The target was the HicB-like antitoxin of toxin-antitoxin system domain-containing protein from bacteria.

Target sequence: MSTFAIIVERAEDGGYGAWSPDLPGCVALGDTPEETLQEMRQAIQGHLDVMRERGEPLPSPRTVIATTVDAA

Starting binder sequence: SEFEEEQIRNFKKMLLAAKGKMSHDDLVRLGKRLLRLMAKRVLGMPDEEVERIMRKIEELEKENEEELRKMSPEEIAERFAEFYEKARQ

A model of the two together, with the target as the first chain:
């Protein structure tokens, strides 16, 4: 089992987008952070399923921690 | 490049899959959101270049507004991919 990091960010239009440093080319969109996270989970699974079907090597995720800190 | 061309094809596929029941305005708005996200996070463009490209795309959108209103979702996705390629020049 591999763990892929997900980053959810605000978009200019007030919605959200998600991407993963561990899986280039896999992104998702949503109207809330929670929806976008769910969409990204599905997108990652679909992306990996296609890679398996094509016989492509699956990535080895390297992200261990992603977090936030307050800045003044 | 071959990776960038693949991402353009992925853009079209993702836009059509994500929003099959959308108004024209919503589809255009989400297409721009997706292009910006992919340029920044998948292609790794610096913020300044992303904003320059997006301003060019918005100019092209305005110049072609009447045509875009008549297009199918598939045609809109293709046209925005063309706008992106032109803006990269």
């Amino acid at each position: 089992m591999s763990t892929f990091a997900i980053i959810v960010e605000r978009a200019e239009d007030g919605g959200y987008g998600a991407w993963s440093p561990d899986l280039p080319g896999c992104v998702a969109l949503g109207d809330t952070p929670e929806e976008t996270l769910q969409e990204m989970r599905q997108a990652i699974q679909g992306h990996l399923d296609v890679m398996r079907e094509r016989g492509e090597p699956l990535p080895s995720p390297r992200t261990v921690i992603a977090t936030t800190v307050d800045a003044a | 490049s071959e990776f960038e061309e693949e991402q353009i094809r992925n853009f079209k596929k993702m836009l059509l899959a994500a929003k099959g029941k959308m108004s024209h305005d919503d589809l255009v708005r989400l297409g721009k959101r997706l292009l910006r996200l992919m340029a920044k996070r998948v292609l790794g463009m610096p913020d300044e270049e992303v904003e320059r490209i997006m301003r060019k795309i918005e100019e092209l959108e305005k110049e072609n507004e009447e045509e875009l209103r008549k297009m199918s979702p598939e045609e809109i996705a293709e046209r925005f991919a063309e706008f992106y390629e032109k803006a990269r020049q």

Binding was never measured; all structures and outcomes described here were computed predictions.

## Round 1: R36->F

The substitution R36->F, in binder helix 2, ranked far worse than the starting design, which remained the baseline. The arginine had rested against E12 in a target loop, whereas the variant could not be placed on the target with confidence. An uncharged aromatic ring was probably a poor partner for this acidic residue.

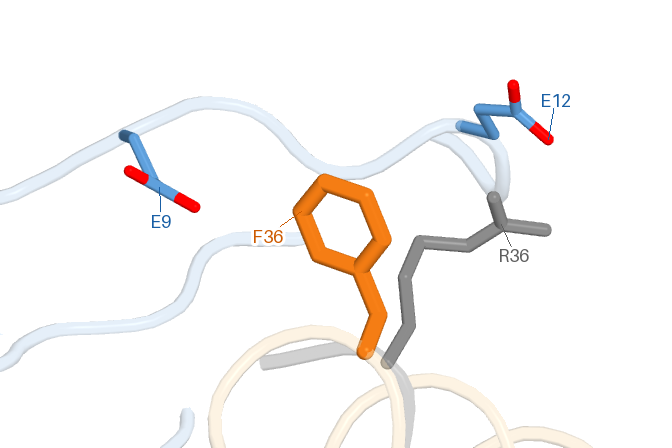
Binder substitution R36->F with target E9 and E12, showing the old side chain in gray, the new one in orange and target residues in blue. Each close-up shows one of several predicted models, with close polar atoms joined by dashes; only those that persist from model to model count as bonds in the text.

## Round 2: R36->G

With R36->G at the same position, predicted binding was weaker, and the arginine was kept. Glycine left no side chain to meet target E12, and no reliable binding arrangement emerged. Since both a bulky and a minimal replacement had fared poorly, the loss of the long, positive side chain was a plausible common cause.

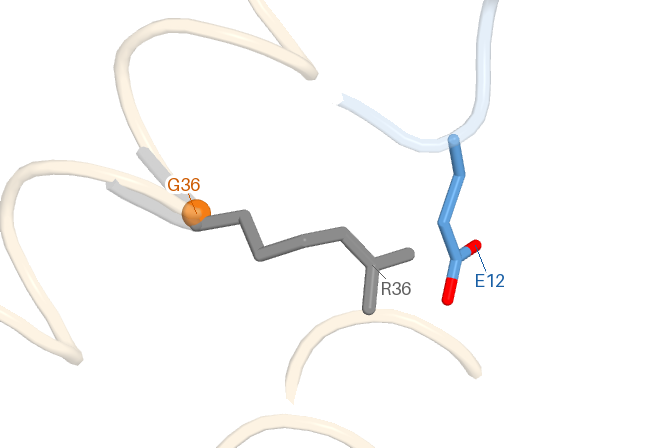
Binder substitution R36->G with target E12.

## Round 3: Q7->R and R33->L

Combining Q7->R in helix 1 with R33->L in helix 2 gave a design that ranked far worse and was discarded. Binder Q7 had only grazed target G25. Binder R33 had lain against target A11, D13, G15 and L29, formed a salt bridge with D13, and hydrogen-bonded to the backbone of Y16 and G30. Leucine could supply none of those polar bonds, which may explain the variant's uncertain placement, although the two substitutions were not separated.

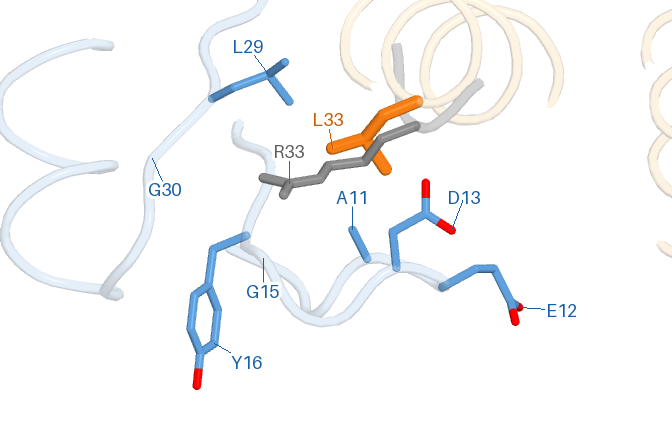
Binder substitution R33->L with target residues including D13, Y16, L29 and G30.

## Round 4: N10->Y and R41->V

N10->Y in helix 1 and R41->V in helix 2 together made predicted binding much weaker, and neither was retained. Binder N10 had hydrogen-bonded to the backbone of target G25, while binder R41 had formed a salt bridge with target E9 and leaned on W19. The variant had no dependable docked structure. Either the added bulk of tyrosine or the lost charge and reach of arginine could have been responsible.

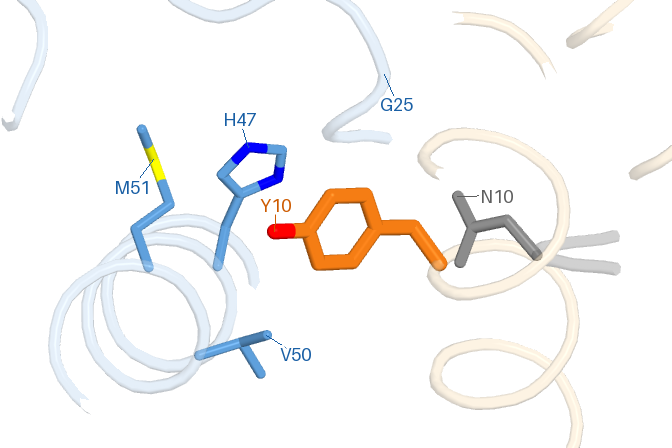
Binder substitution N10->Y with target G25, H47, V50 and M51.

## Round 5: R33->Y

Made alone, R33->Y ranked far worse than the baseline and was rejected. The arginine's bonds to target D13 and the backbone of Y16 and G30 gave way to a complex too uncertain to interpret. Tyrosine's size and hydroxyl group apparently could not stand in for a charged group able to donate hydrogen bonds in several directions.

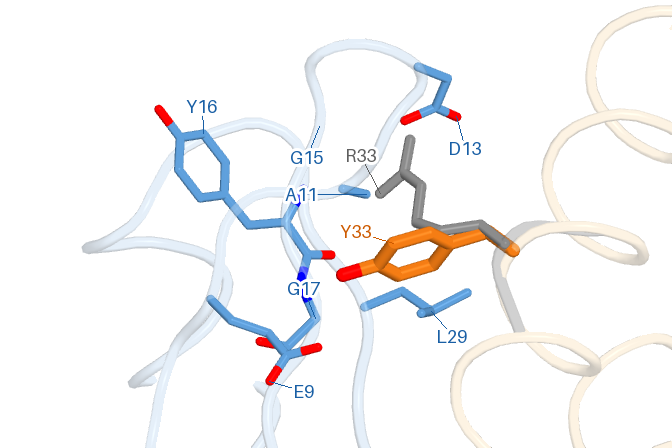
Binder substitution R33->Y, overlaid on the earlier design's pose, with target residues including A11, D13, Y16 and L29.

## Round 6: L30->K

After the substitution L30->K in helix 2, predicted binding was stronger. The leucine had made a nonpolar contact with target L29; the lysine instead formed a salt bridge with D31 in a target loop. Elsewhere, binder M14 lost its contact with target V27. The new charge pair seemed to outweigh the lost packing, and this design became the baseline.

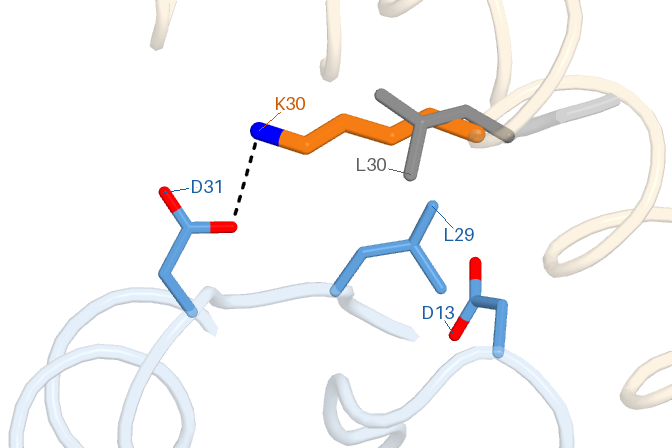
Binder substitution L30->K with target D13, L29 and D31.

## Round 7: E51->S and K86->E

E51->S in helix 3, paired with K86->E in helix 4, left the ranking essentially unchanged, so the baseline stood. Binder E51 had sat near the similarly charged target E12, and serine made no lasting contact there. Binder position 86 did not engage the target before or after. Removing the apparent repulsion thus brought no evident benefit in this pairing.

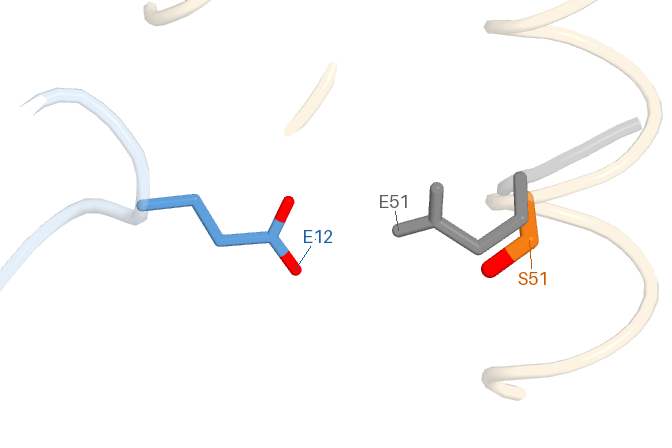
Binder substitution E51->S with target E12.

## Round 8: A17->L and R29->G

The variant carrying A17->L in helix 1 and R29->G in helix 2 ranked far worse and was dropped. Leucine made fuller contact with target E39 than alanine had, but glycine gave up the arginine's salt bridge and nearly all its contact with target D13. That loss was a plausible cause, though glycine might also have loosened the helix, and leucine might have suited its acidic neighbor poorly.

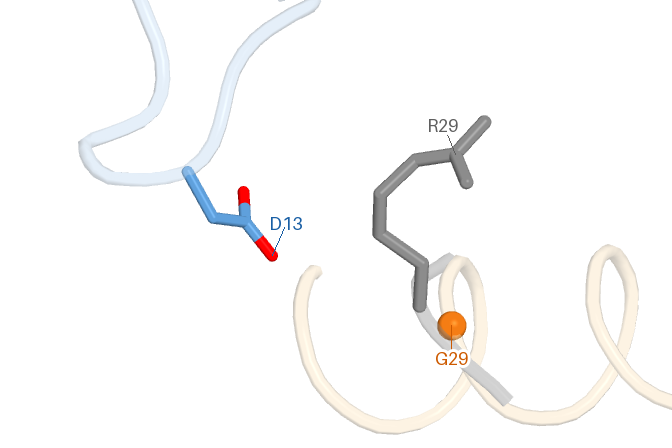
Binder substitution R29->G with target D13.

## Round 9: N10->L and K13->R

Predicted binding was about the same with N10->L and K13->R, both in helix 1, and neither was carried forward. In this baseline, binder N10 lay against target V27, whereas leucine only brushed G25 and V27. Binder R13 gained a salt bridge with target E39 and closer contact with A43, while binder L37 lost touch with target E9. The gains and losses may have cancelled out.

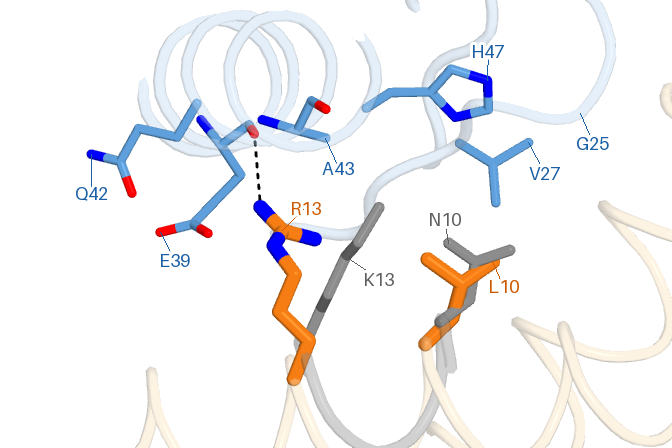
Binder substitutions N10->L and K13->R with target residues including G25, V27, E39 and A43.

## Round 10: K19->A and K40->R

K19->A in helix 1 and K40->R in helix 2 together ranked better, and both entered the baseline. Neither lysine had held a steady contact with the target, nor did the new alanine, but binder R40 formed a salt bridge with target E12. Binder M14 also regained target V27, while binder L37 lost target E9. Arginine's longer reach and broader charged tip offered a likely explanation, although a contribution from K19->A could not be excluded.

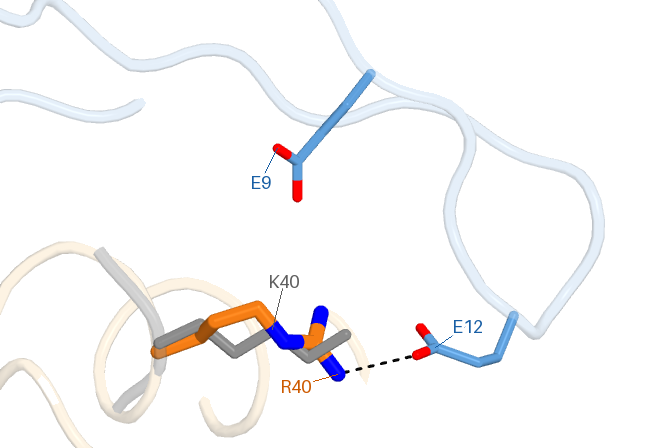
Binder substitution K40->R with target E9 and E12.

## Round 11: R41->L and E51->K

With R41->L in helix 2 and E51->K in helix 3, predicted binding was much weaker, and the pair was set aside. The variant's position on the target was unresolved. Lysine should in principle have suited target E12 better than glutamate did, so the likelier cause was the removal of binder R41 from target E9 and W19, though this round alone could not establish that.

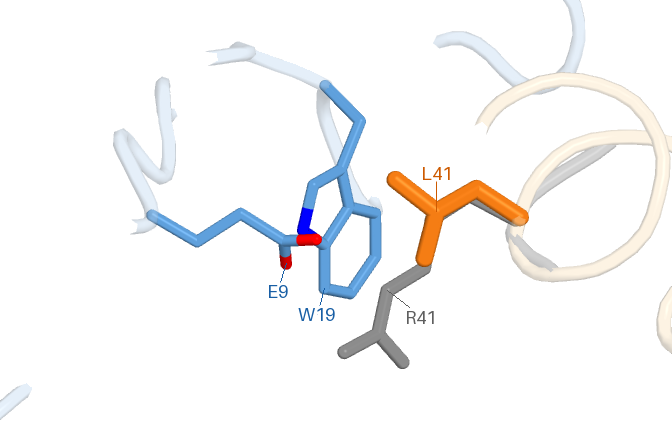
Binder substitution R41->L, overlaid on the earlier design's pose, with target E9 and W19.

## Round 12: R33->I and R41->Y

The helix 2 substitutions R33->I and R41->Y ranked far worse, leaving the baseline in place. They removed the salt bridges to target D13 and E9, and no trustworthy complex was obtained. Tyrosine can stack against tryptophan, but any such pairing with target W19 was evidently not enough to offset the loss of both arginines.

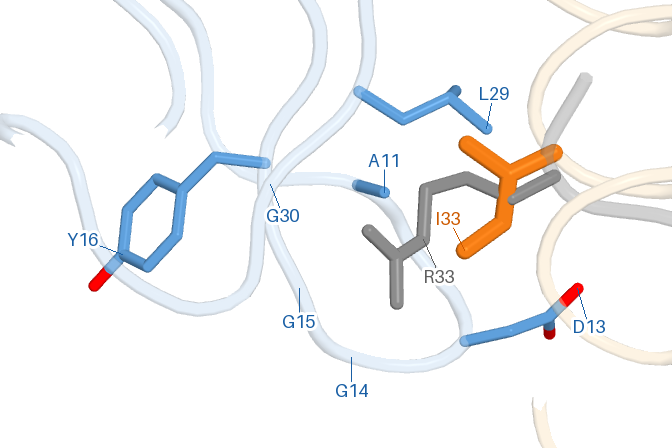
Binder substitution R33->I with target residues including D13, Y16, L29 and G30.

## Round 13: A18->M and D25->E

Predicted binding became stronger when the binder received A18->M in helix 1 and D25->E in helix 2, and both were carried forward. The alanine had made no persistent contact, whereas methionine reached L29 on a target strand. Binder position 25 had no stable target partner with either side chain. Added nonpolar packing around target L29 was the more plausible source of the gain, but neither substitution was tested alone.

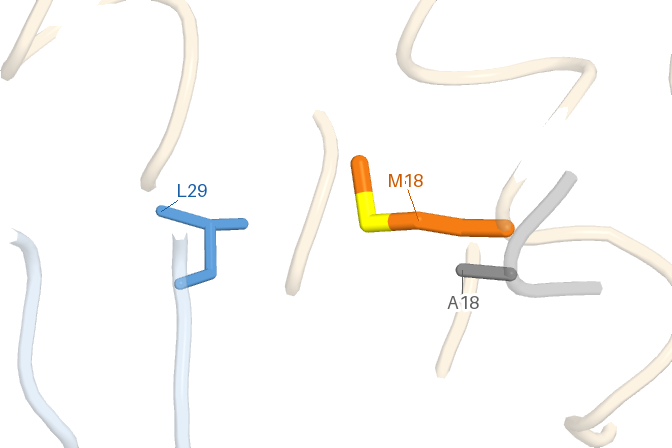
Binder substitution A18->M with target L29.

## Round 14: Q7->E and R33->K

Q7->E in helix 1, combined with R33->K in helix 2, ranked far worse and was not adopted. Glutamate lost the glutamine's faint contact with target G25. Lysine still lay against target A11, D13 and L29, and hydrogen-bonded to the backbone of G14, but it lacked the D13 salt bridge, the G15 contact and the bonds to Y16 and G30. Binder R29 also lost its packing against target D13. Although Q7->E may have contributed, the result suggested that this site depended on arginine's geometry as well as its charge.

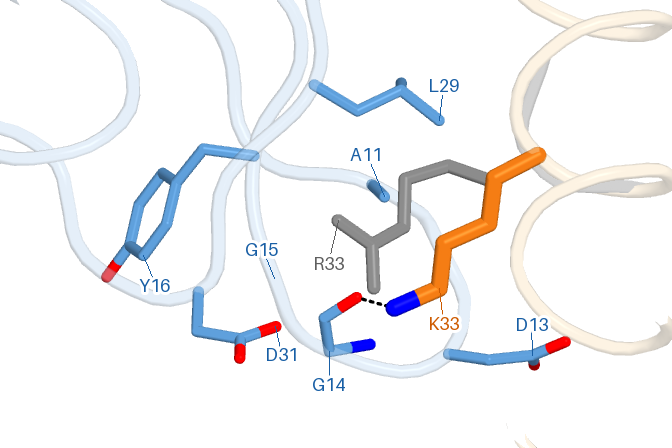
Binder substitution R33->K with target residues including A11, D13, G14, Y16 and L29.

## Round 15: R33->N and R41->L

Introducing R33->N and R41->L in helix 2 made predicted binding much weaker, and the baseline was kept. No binding mode could be assigned with confidence. Asparagine, though polar, was probably too short to span target D13, Y16 and G30, and leucine had no charge to pair with target E9.

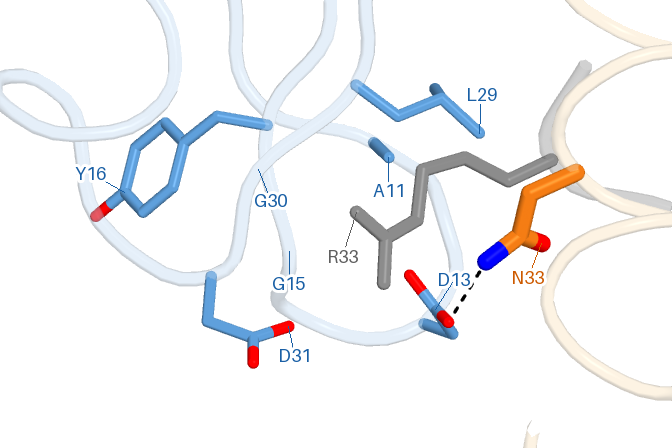
Binder substitution R33->N with target residues including D13, Y16, L29 and G30.

## Round 16: R41->L

On its own, R41->L ranked far worse and was rejected. In place of the arginine's contacts with target E9 and W19, the prediction gave only a doubtful placement. A nonpolar side chain apparently could not serve a site that paired an acid with an aromatic ring. This substitution alone could therefore have accounted for rounds 11 and 15, leaving the effects of E51->K and R33->N unknown.

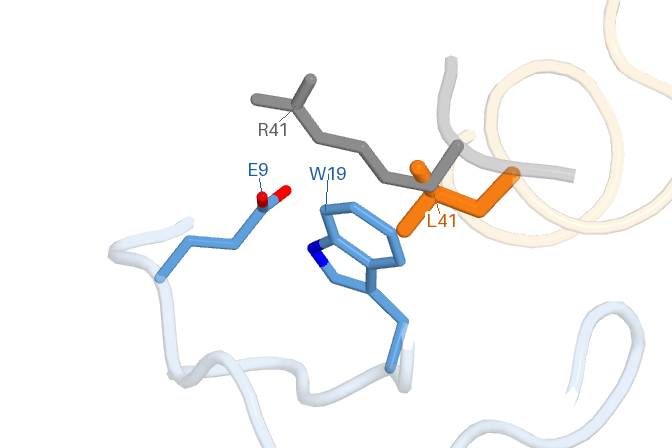
Binder substitution R41->L with target E9 and W19.

## Round 17: R33->G and R41->I

For R33->G with R41->I, predicted binding was much weaker than for the baseline, and both arginines stayed. The variant found no convincing position on the target. Glycine left nothing to reach target D13 or the nearby backbone, and isoleucine could not form a salt bridge with target E9, consistent with the earlier losses at these helix 2 positions.

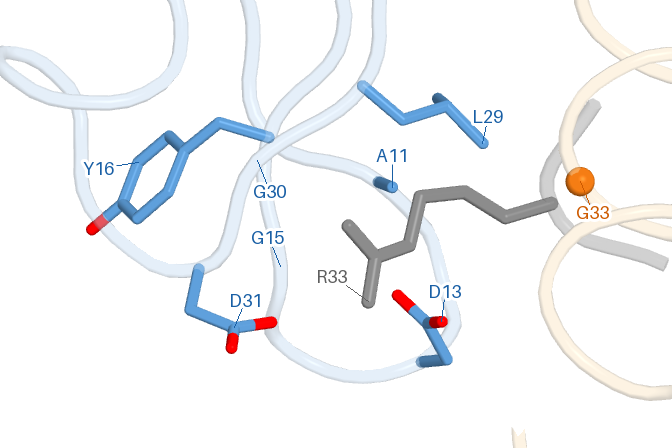
Binder substitution R33->G with target residues including D13, Y16, L29 and G30.

## Round 18: L16->E and L37->F

The design with L16->E in helix 1 and L37->F in helix 2 ranked far worse and was discarded. Binder L37 had rested on target G17 and V27; phenylalanine kept those contacts and added target E9, A18 and W19. Binder position 16 had no consistent target contact in either form. The contacts did not explain the result. The ring may have crowded the interface, or glutamate may have unsettled the binder's own fold.

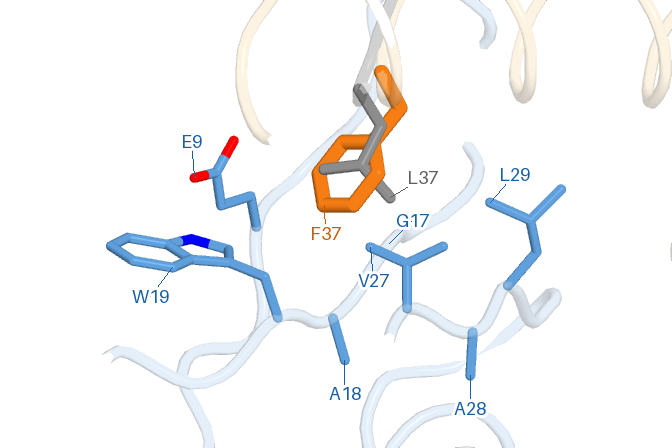
Binder substitution L37->F with target residues including E9, G17, A18, W19 and V27.

## The final design and what the predictions favored

The best design was the baseline established in round 13. It carried A18->M, K19->A, D25->E, L30->K and K40->R, ranked far better than the starting design, and had a confidently predicted interface.

Final binder sequence: SEFEEEQIRNFKKMLLAMAGKMSHEDLVRKGKRLLRLMARRVLGMPDEEVERIMRKIEELEKENEEELRKMSPEEIAERFAEFYEKARQ

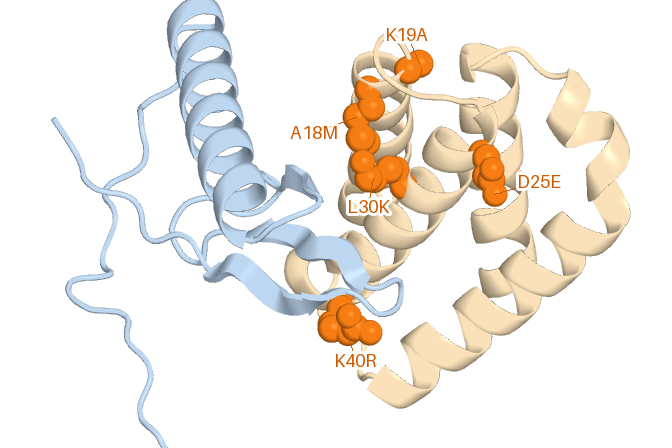
The whole final complex, with the target in pale blue, the binder in pale orange and side chains that differ from the start as orange spheres.

The predictions favored a binder whose helix 2 presented long, positive side chains to the target's acidic residues. The clearest preferences were for arginine at binder position 33, against target D13 and the backbone of Y16 and G30; at position 41, against target E9 and W19; and at position 36, which formed a salt bridge with target E12 in the final model. Lysine was favored at binder position 30, where it paired with target D31 and ultimately also touched L29. Binder R40, which bridged to target E9 and E12, and binder R29, beside target D13, were supported only by paired substitutions.

Alongside these charges, the best model used nonpolar, nonaromatic side chains: binder M18 and L34 met target L29, binder M14 and L37 met target V27, and binder V42 met target G25. Their individual contributions were not isolated.

The predictions argued against replacing binder R33, R36 or R41, and even lysine at position 33 fared poorly in the pairing tested. Designs with glycine at position 29 or phenylalanine at position 37 also ranked far worse, though each carried a second substitution. Every design with stronger predicted binding kept the existing arginines and added a charged or nonpolar contact beside them.